Target, a DinB family protein from an Anaerolineae bacterium (possibly one domain of it): MNTLPPYQYGSARTMVDLHGKYLQECLAVWKEAKDAKIALPETDHPGYQSMERLLGHIFNAARIYMVWMAQKLDLPDPKIDPIPPFEEIEEKADSYLAHLIEQWQTPLANIKPEQFGDQEYRSNWDVLYSIESMLEHAVMHPILHRVQLEELMEEQGKLEG
Starting design, a 72-residue minibinder: MKMSKEEIKIVRELIKETFEEAVKEGLSFYEYIKKVIKIIKEFSGKDEFTEFSDQFKQLLELAVSLYVKYFN

Here is the predicted structure of the unmutated complex.
């Protein structure tokens, strides 16, 4: 993979790098949890109905965060493909993750630092975010799911050293 | 379920202290964030596989902001 371009806002570059790293680590833990056959909690939330739907939720959230930021900043479409169908998502997870990481590398690179914090915008779930706080949220999202999966494996006696 | 204003103020200070410790000890970003998540859970109650509350999200965003701004 080539070196990332310079960013006008160094903190945004750092967050894009963290997002990619922790999305990769979240997938690794997801695979471990799937191989261990963990039981997800029973909830009505669609993203927790199976391990495949959980991965789809994680990937789709990453897609939506960048699409949303690009729209609010009047940037070109970031060209992030829809997630694979759930029955194919495990098989295609590595290639789709690589695509996400690649498409995330450049859209924010030329955005000025002040544009990250100067306005708040309504999200798809009716909470106000600046571009910077949405980016912080995006970094945290895969980490939180990773922690949840690790806790489930530990609780169910399936986490090995 | 929801933290009071006083609890949020305490957690914000604990997050700042945790960040200072992380810098001093050279903790990774992940090690630091795991400590922050544990603190928030202790004040907000048991975690579920659902969307996080606005308070939880805002506290995590603070933790990310401290780290990112310090190293840039």
């Amino acid at each position: 993979m080539n070196t990332l371009p310079p960013y006008q806002y160094g903190s945004a570059r750092t967050m894009v790098d963290l997002h990619g790293k922790y999305l990769q680590e979240c997938l690794a833990v997801w695979k471990e949890a799937k191989d261990a056959k963990i039981a997800l909690p029973e909830t009505d939330h669609p993203g927790y109905q199976s391990m495949e739907r959980l991965l789809g939720h994680i990937f789709n959230a990453a897609r939506i965060y960048m699409v949303w930021m690009a729209q609010k900043l009047d940037l070109p479409d970031p060209k992030i493909d829809p997630i694979p169908p759930f029955e194919e998502i495990e098989e295609k997870a590595d290639s789709y993750l690589a695509h996400l990481i690649e498409q995330w590398q450049t859209p924010l690179a030329n955005i000025k630092p002040e544009q990250f914090g100067d306005q708040e915008y309504r999200s798809n779930w009716d909470v106000l975010y600046s571009i910077e706080s949405m980016l912080e949220h995006a970094v945290m999202h895969p980490i939180l799911h990773r922690v949840q999966l690790e806790e489930l494996m530990e609780e169910q006696g399936k986490l090995e050293g | 379920m929801k933290m009071s204003k006083e609890e949020i103020k305490i957690v914000r200070e604990l997050i700042k202290e945790t960040f200072e410790e992380a810098v001093k000890e050279g903790l990774s970003f992940y090690e630091y964030i795991k400590k922050v998540i544990k603190i928030i859970k202790e004040f907000s109650g048991k975690d579920e596989f659902t969307e996080f509350s606005d308070q939880f999200k805002q506290l995590l965003e603070l933790a990310v902001s401290l780290y990112v701004k310090y190293f840039n």

The target site was built mainly from two helical stretches. Leu18, Tyr22, Val139, Met140, Ile143 and Leu144 gave it a greasy centre. Glu132, Glu136, Glu150 and Glu151 made much of its rim acidic, with Arg146 as a basic exception. The starting design covered this surface with helices 2, 3 and 4 and the loops beside them. The structures and binding effects reported here, though plausible, were all computed, and none has been measured. Each mutant was compared with the running best, which at the outset was the starting design.

The first mutant combined Glu48Ser and Phe49Trp in helix 3 with Val64Phe in helix 4. In terms of binding the target, these substitutions presumably make the binder far inferior to the running best. Phe49 had lain against the target's Pro41, Tyr48, Gln148 and Leu152, whereas Trp49 only grazed Leu144 and Gln148. Phe64 kept Val64's contact with Glu136 and added Val139 and Met140, but binder Lys69 lost its salt bridge with target Glu132. Residue 48 had no steady contact either way. The larger Trp probably fitted less well where Phe49 had been. The starting design remained the running best.

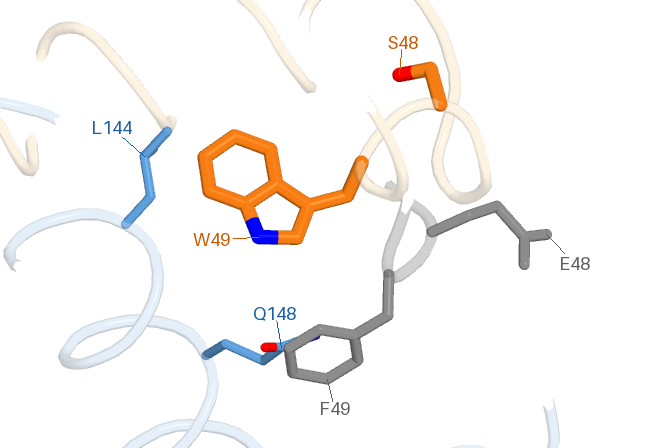
Close-up of Phe49Trp and Glu48Ser, the old binder laid onto the new pose, with old side chains in gray, new ones in orange and the target's Leu144 and Gln148 in blue. These views use one predicted model apiece and draw its polar contacts as dashes; a bond that most other predictions lack is treated as absent in the text.

The next mutant carried Phe29Gly in helix 2 and Leu60Phe in helix 4. Carrying both, the binder is predicted to attach to the target much less firmly. Phe29 had packed against the target's Leu18, Tyr22, Val139 and Ile143; Gly29 made only slight contact with Tyr22. Phe60 kept Met140 but lost Leu144. The pose also shifted, moving binder Lys57 from His137 to Val127 and Tyr129. Glycine has no side chain to fill the space left by a phenyl ring, a likely part of the loss. The running best was unchanged.

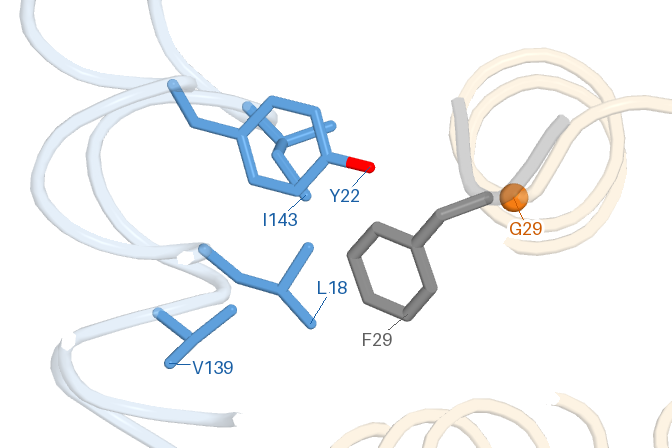
Close-up of Phe29Gly, with the target's Leu18, Tyr22, Val139 and Ile143.

Phe52Leu, in the loop before helix 4, was then combined with Glu61Lys and Lys69Trp in that helix. Were the binder to take on these substitutions, the expected result would be a large loss of binding. Leu52 still rested on the target's Leu144. Lys61 removed the like charge that Glu61 had placed near target Glu136, and gained a hydrogen bond to Ser133 and contact with Met140. Trp69, however, had no steady contact where Lys69 had formed a salt bridge with Glu132. Losing that charge pair may have contributed. The running best stood.

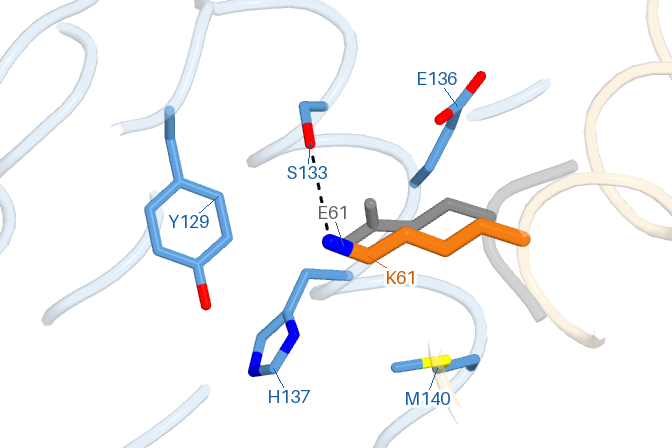
Close-up of Glu61Lys, with the target's Tyr129, Ser133, Glu136, His137 and Met140.

Glu48Thr in helix 3 and Val64Arg in helix 4 formed the next mutant. With these substitutions, the binder was predicted to hold the target much less firmly. In the running best, Val64 rested on target Glu136, while Glu48 had no steady contact. The mutant's pose was too uncertain for new contacts to be read, so the contacts offer no explanation, even though an arginine might have been expected to suit a neighbouring glutamate. Neither substitution was kept.

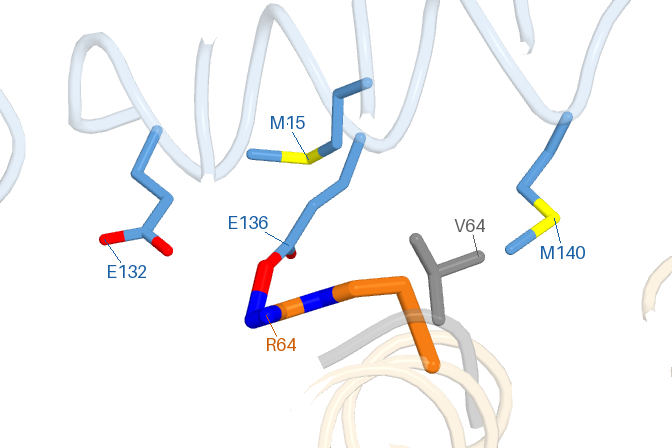
Close-up of Val64Arg, with the target's Met15, Glu132, Glu136 and Met140.

Lys34Ile in helix 2 was joined by Phe49Asp and Glu51Ser in helix 3. When these substitutions are applied, contact with the target should persist at about the same strength. Asp49 gave up Phe49's packing against the target's Pro41, Tyr48, Gln148 and Leu152; its backbone hydrogen-bonded to Gln148, and its charge sat near the like charge of Glu155. Residues 34 and 51 had made only slight contacts before. The contacts do not explain why so much lost packing cost so little. The running best was retained.

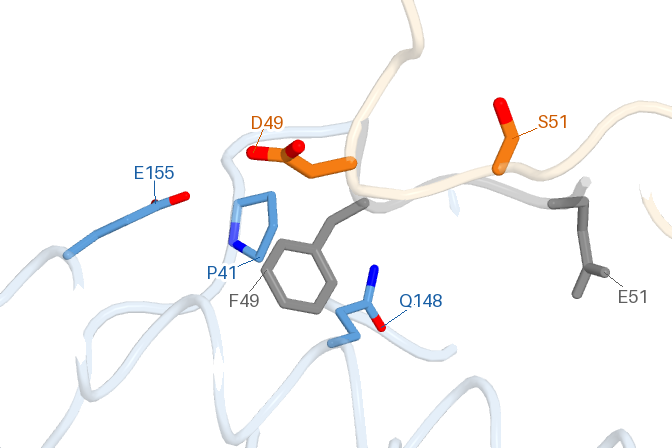
Close-up of Phe49Asp and Glu51Ser, the old binder laid onto the new pose, with the target's Pro41, Gln148 and Glu155.

The following mutant paired Ile37Phe in helix 2 with Val64Tyr in helix 4. Per the model, binding after these substitutions, relative to the running best, moves sharply downward. Phe37 extended Ile37's contact with target Leu144 to Met140, Ile143 and Val147. Tyr64 touched Glu136, Val139 and Met140, and its side chain hydrogen-bonded to the backbone of Glu136. Binder Val68 meanwhile lost the target's Thr14 and Met15. The two larger side chains may have disturbed the fit nearby, despite their own added contacts. The running best did not change.

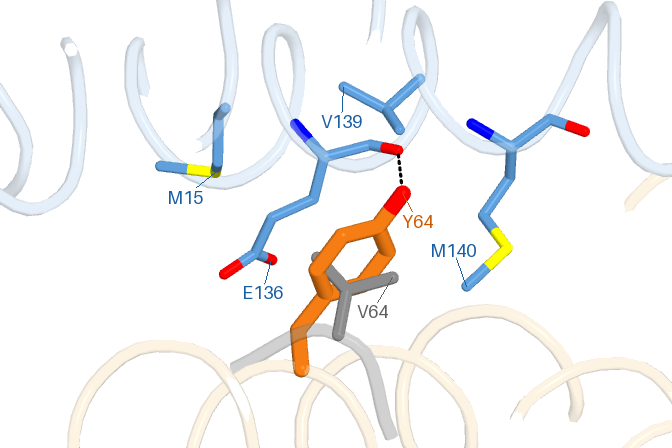
Close-up of Val64Tyr, with the target's Met15, Glu136, Val139 and Met140.

Leu60Met and Ser65Glu, both in helix 4, came next. In terms of binding the target, they presumably make the binder roughly on par with the running best. Met60 kept Leu60's contacts with the target's Met140 and Leu144, as might be expected of another flexible, hydrophobic side chain. Glu65 rested against target Glu136, which Ser65 had only brushed, but brought a like charge close to it. The running best was kept.

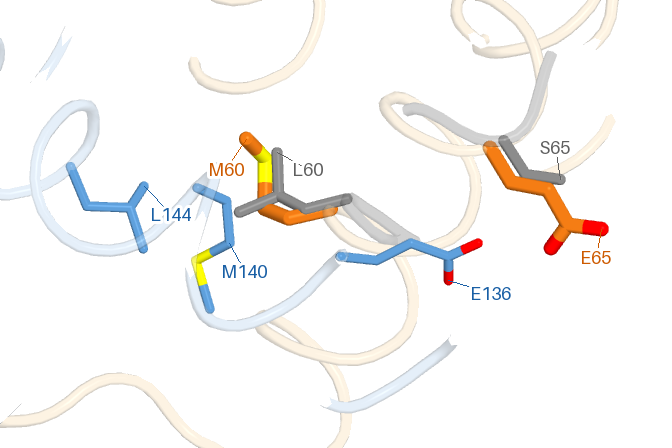
Close-up of Leu60Met and Ser65Glu, with the target's Glu136, Met140 and Leu144.

Three hydrophobic residues were exchanged in the next mutant: Phe29Trp in helix 2, Phe49Leu in helix 3 and Phe56Ile in helix 4. Carrying them, the binder is predicted to attach to the target much less firmly. Trp29 kept the target's Leu18, Tyr22 and Ile143 but lost Val139. Leu49 exchanged Phe49's four contacts for Leu144 alone, and Ile56 lost Phe56's contact with that same leucine. Hydrophobic character alone was apparently not enough; size and shape probably mattered too. The running best stood.

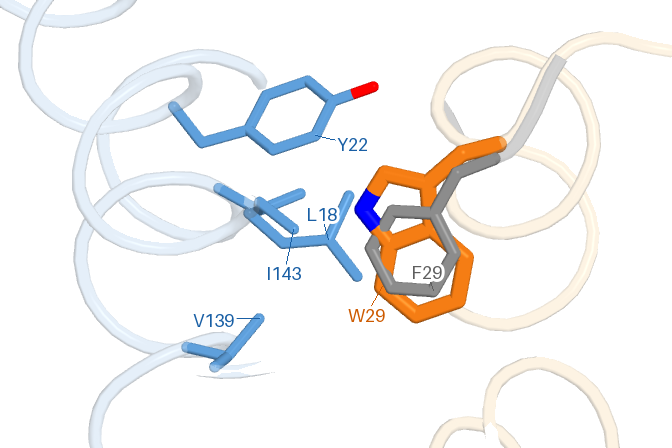
Close-up of Phe29Trp, with the target's Leu18, Tyr22, Val139 and Ile143.

Thr50Gln in helix 3 was tested with Asn72Tyr in the C-terminal loop. Were the binder to take on both, the expected result would be a loss of binding. Asn72 had touched the target's Gly10 and Ser11 and hydrogen-bonded to Thr14; Tyr72 kept only packing against Thr14. Gln50 still made no more than slight contacts, with Tyr48 and Gln148. Binder Ile33 gained contact with target Ile143. The bulkier tyrosine probably suited the spot less well than the small, polar asparagine. The running best was unchanged.

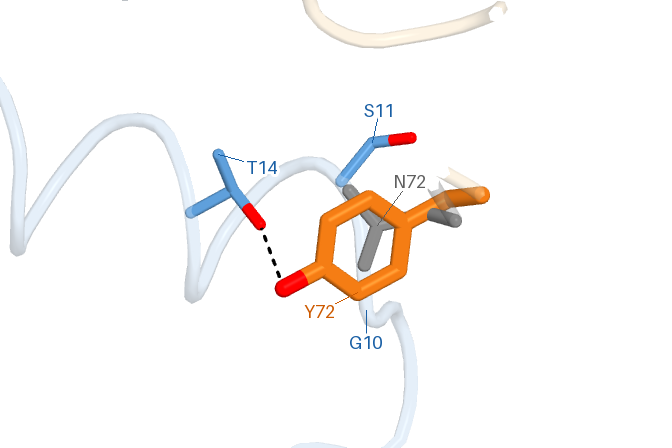
Close-up of Asn72Tyr, with the target's Gly10, Ser11 and Thr14.

The next mutant held Glu51Ala in helix 3 and Val68Ile in helix 4. With these substitutions, the binder was predicted to hold the target less firmly. Ile68 retained Val68's contacts with the target's Ser11, Thr14 and Met15, while Ala51 gave up only faint contacts with His45 and His57. Binder Lys69 lost its salt bridge with target Glu132, which may account for part of the drop. The running best was retained.

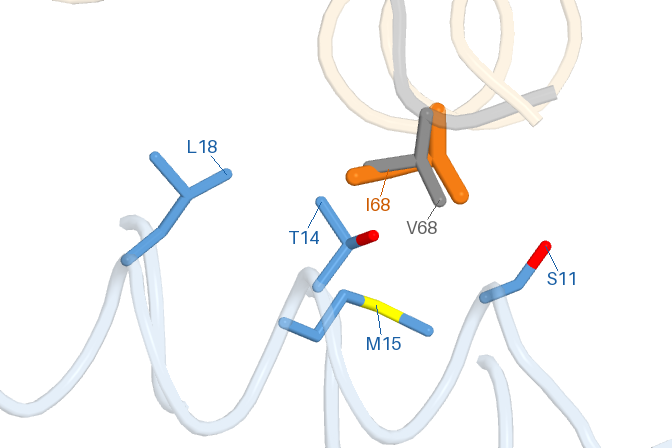
Close-up of Val68Ile, with the target's Ser11, Thr14, Met15 and Leu18.

Tyr30Glu in helix 2 and Lys57Glu in helix 4 were then introduced. When both are applied, contact with the target should weaken greatly. Tyr30 had packed against the target's Tyr22, Ile143, Arg146 and Val147 and hydrogen-bonded to Arg146 and Glu150. Glu30 formed a salt bridge with Arg146, and its backbone hydrogen-bonded to Tyr22, but it lost Ile143 and Val147 and sat near the like charge of Glu25. Glu57 shifted from His137 to Met140. The salt bridge probably did not repay the lost aromatic packing. Neither substitution was carried forward.

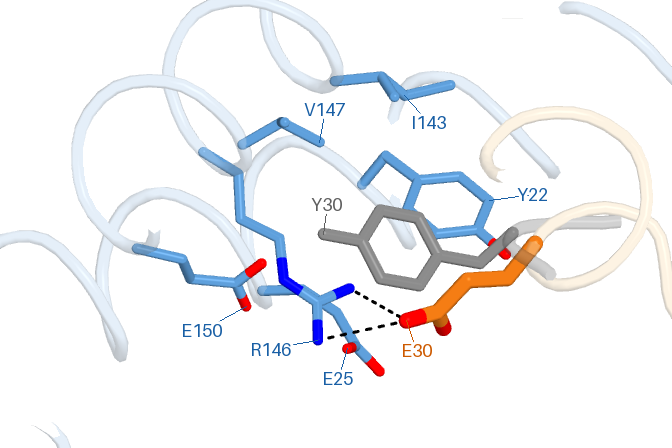
Close-up of Tyr30Glu, with the target's Tyr22, Glu25, Ile143, Arg146, Val147 and Glu150.

A positive charge was placed at the same helix 2 position by Tyr30Arg, alongside Glu61Arg in helix 4. Per the model, binding after these substitutions, relative to the running best, moves sharply downward. Arg30 formed salt bridges with the target's Glu25 and Glu150, but lay close to the like charge of Arg146 and lost Ile143 and Val147. Arg61 touched Glu136 and His137. Binder Phe29 and Ile37 also lost contacts with target Val139 and Leu144, respectively. Again, charge pairing probably did not make up for lost hydrophobic contact. The running best stood.

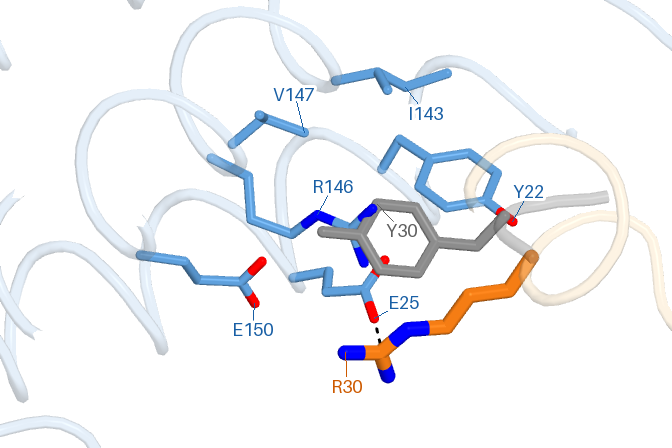
Close-up of Tyr30Arg, with the target's Tyr22, Glu25, Ile143, Arg146, Val147 and Glu150.

Two loop residues changed in the next mutant, through Phe52Asp and Asn72Tyr. In terms of binding the target, they presumably make the binder far inferior to the running best. Phe52 had rested on the target's Leu144, whereas Asp52 only grazed His45. Tyr72 made slight contact with Thr14 and lost the rest of Asn72's interactions. New contacts by binder Ile33 with Ile143 and Glu51 with His57 did not offset this. A charged aspartate is a poor partner for a leucine, a probable part of the loss. The running best remained the starting design.

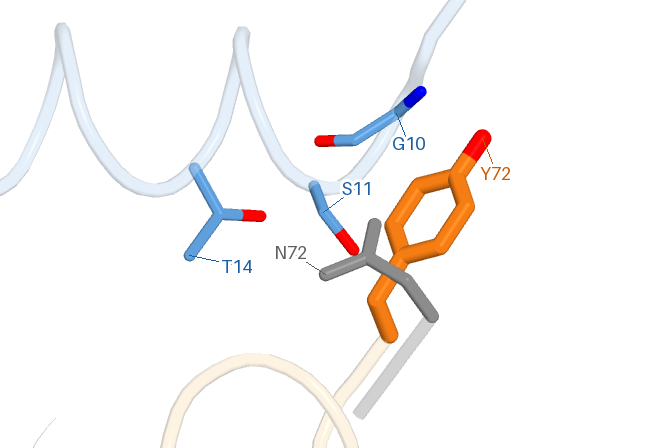
Close-up of Asn72Tyr, with the target's Gly10, Ser11 and Thr14.

Glu48Ser and Thr50Phe in helix 3 were combined with Ser65Asn in helix 4. Carrying these substitutions, the binder is predicted to attach to the target more firmly. Thr50 had only brushed the target's Tyr48; Phe50 packed against Tyr48 and His145. Asn65 gained a hydrogen bond to Glu136, and binder Lys69 gained one to Tyr9, although Phe49 lost Pro41. Ser48 had no steady contact. The new aromatic and polar contacts plausibly helped, but their shares cannot be separated. All three substitutions were carried forward in a new running best.

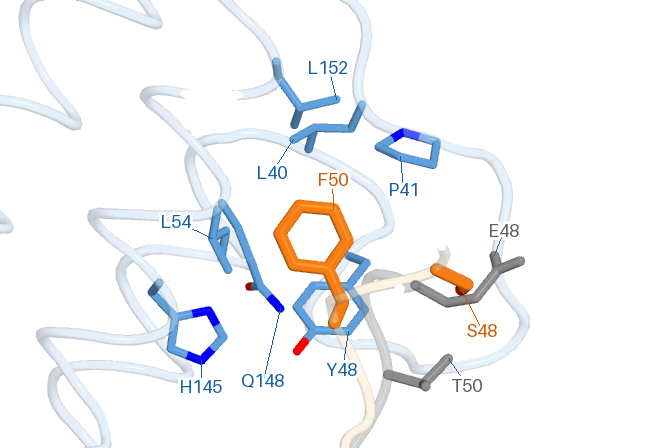
Close-up of Thr50Phe and Glu48Ser, with the target's Leu40, Pro41, Tyr48, Leu54, His145, Gln148 and Leu152.

On this background, Phe52Gln in the loop was joined by Asp54Leu and Val68Tyr in helix 4. Were the binder to take on these substitutions, the expected result would be a large loss of binding. Gln52 kept target Leu144 and added a hydrogen bond to His145, and Leu54 packed against Val127. Tyr68 lost Thr14 but kept Ser11 and Met15, and hydrogen-bonded to Glu132 and Glu136. The contacts, mostly gains, do not explain the decline. The running best was unchanged.

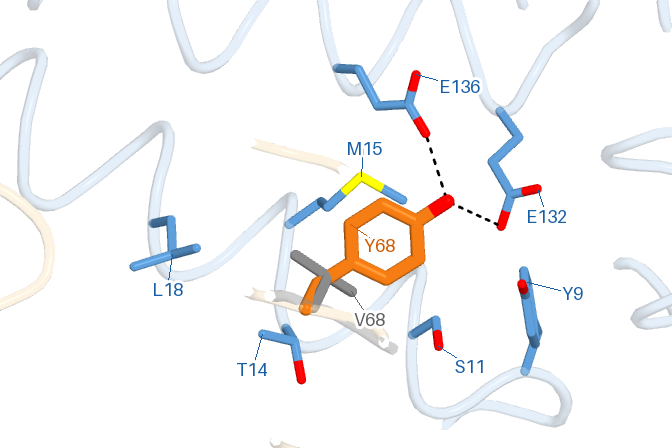
Close-up of Val68Tyr, with the target's Tyr9, Ser11, Thr14, Met15, Leu18, Glu132 and Glu136.

Val68His and Lys69Ser in helix 4 were then combined with Asn72Tyr in the loop. With these substitutions, the binder was predicted to hold the target much less firmly. In the running best, Val68 packed against the target's Ser11, Thr14 and Met15, Lys69 paired with Glu132 and hydrogen-bonded to Tyr9, and Asn72 hydrogen-bonded to Thr14. The mutant gave no pose reliable enough to show what replaced these contacts. Serine cannot supply lysine's positive charge, which may have mattered. None of the three was kept.

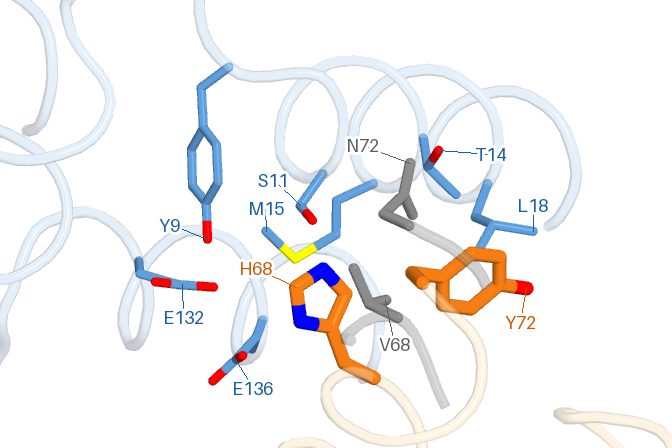
Close-up of Val68His and Asn72Tyr, with the target's Tyr9, Ser11, Thr14, Met15, Leu18, Glu132 and Glu136.

The next mutant contained Ile33Leu in helix 2 and Lys57Asn in helix 4. When both are applied, contact with the target should strengthen. Ile33 had only brushed the target's Ile143, against which Leu33 packed properly. Asn57 kept Lys57's contacts with His137 and Met140. Elsewhere, binder Asp54 reached Val127 and Glu61 hydrogen-bonded to Tyr129, while Asn72 lost Gly10. Better hydrophobic contact at position 33 may have helped, though the two substitutions were not tested apart. Both entered the new running best.

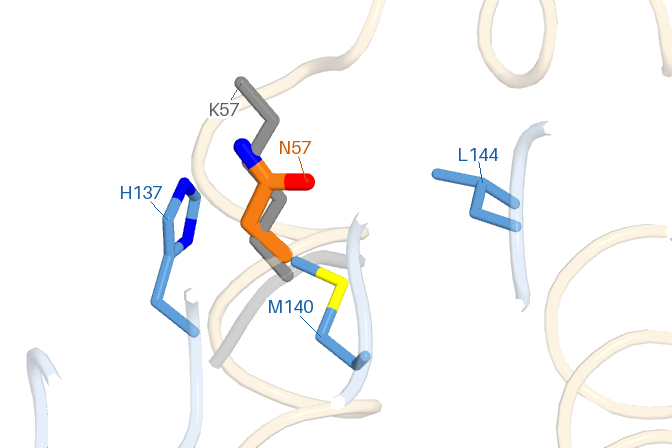
Close-up of Lys57Asn, with the target's His137, Met140 and Leu144.

Met3Leu near the N-terminus was combined with Asp54Pro and Leu59Phe in helix 4. Per the model, binding after these substitutions, relative to the running best, moves neither clearly up nor down. Pro54 retained Asp54's contact with target Val127, and residues 3 and 59 had no steady contact before or after. The near-constant interface is consistent with the result. The running best was retained.

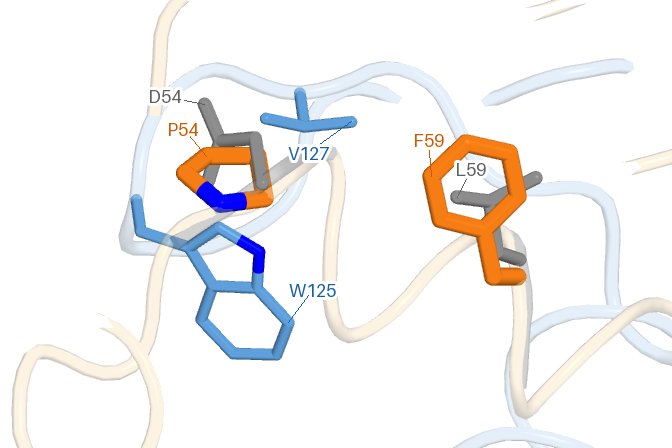
Close-up of Asp54Pro and Leu59Phe, with the target's Trp125 and Val127.

Another mutant brought together Phe50Thr in helix 3 with Phe56Tyr and Leu60Gln in helix 4. In terms of binding the target, these substitutions presumably make the binder inferior to the running best. Phe50 had packed against the target's Pro41, Tyr48 and Gln148, but Thr50 had no steady contact. Tyr56 lost Leu144, while Gln60 touched both Met140 and Leu144. Binder Leu33, Ile37 and Val64 gained Met140, but Glu61 lost its hydrogen bond to Tyr129. Threonine was probably too small to replace the phenyl ring. The running best was left as it was.

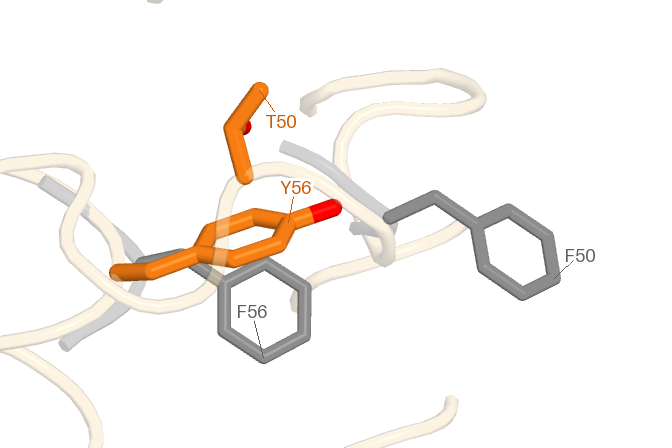
Close-up of Phe50Thr and Phe56Tyr, the old binder laid onto the new pose, with no target residue close enough to be drawn.

The overall best was therefore the starting design with Ile33Leu, Glu48Ser, Thr50Phe, Lys57Asn and Ser65Asn, and it was predicted to bind better than the start.

Overall best design: MKMSKEEIKIVRELIKETFEEAVKEGLSFYEYLKKVIKIIKEFSGKDSFFEFSDQFNQLLELAVNLYVKYFN

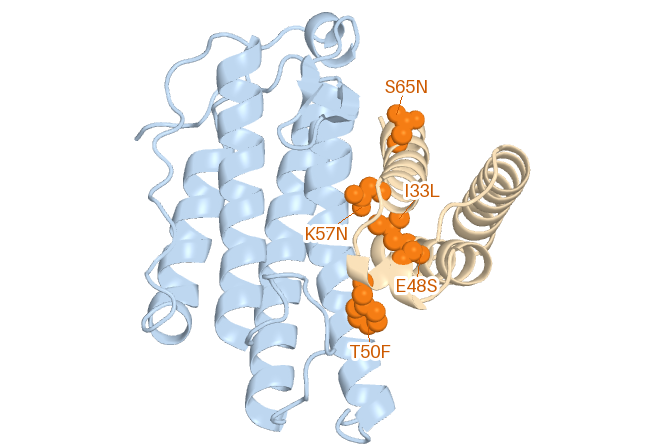
The whole final complex, with the target in pale blue, the binder in pale orange and the side chains that differ from the start as orange spheres.

For this target, the predictions favored a hydrophobic and aromatic core on the binder. Phe29 and Tyr30 served the surface around Tyr22 and Ile143, where every replacement tried, including both charges at position 30, belonged to a much weaker mutant. Leu33 added contact with Ile143. Phe52 and Phe56 covered Leu144, and none of their replacements appeared in an improved design. Position 50 favored Phe, which arrived with a gain and left with a loss. Position 60 accepted Leu or Met. Position 49 stayed unresolved: Trp and Leu came with large losses, yet Asp came with none.

Near Ser11, Thr14 and Glu136, the predictions favored compact Val at positions 64 and 68, and Asn at 72; larger replacements all accompanied losses. Polar and charged side chains suited the rim: Lys69 beside Glu132, Asn65 beside Glu136, and Glu61 near Tyr129 and His137. Lys41 and Lys46 formed salt bridges with Glu151 and Glu155 but were never varied. The main things to avoid were charge in place of the core aromatics, and bulk at positions 64, 68 and 72. Because substitutions were always tested in groups, these preferences remain tentative for any single position.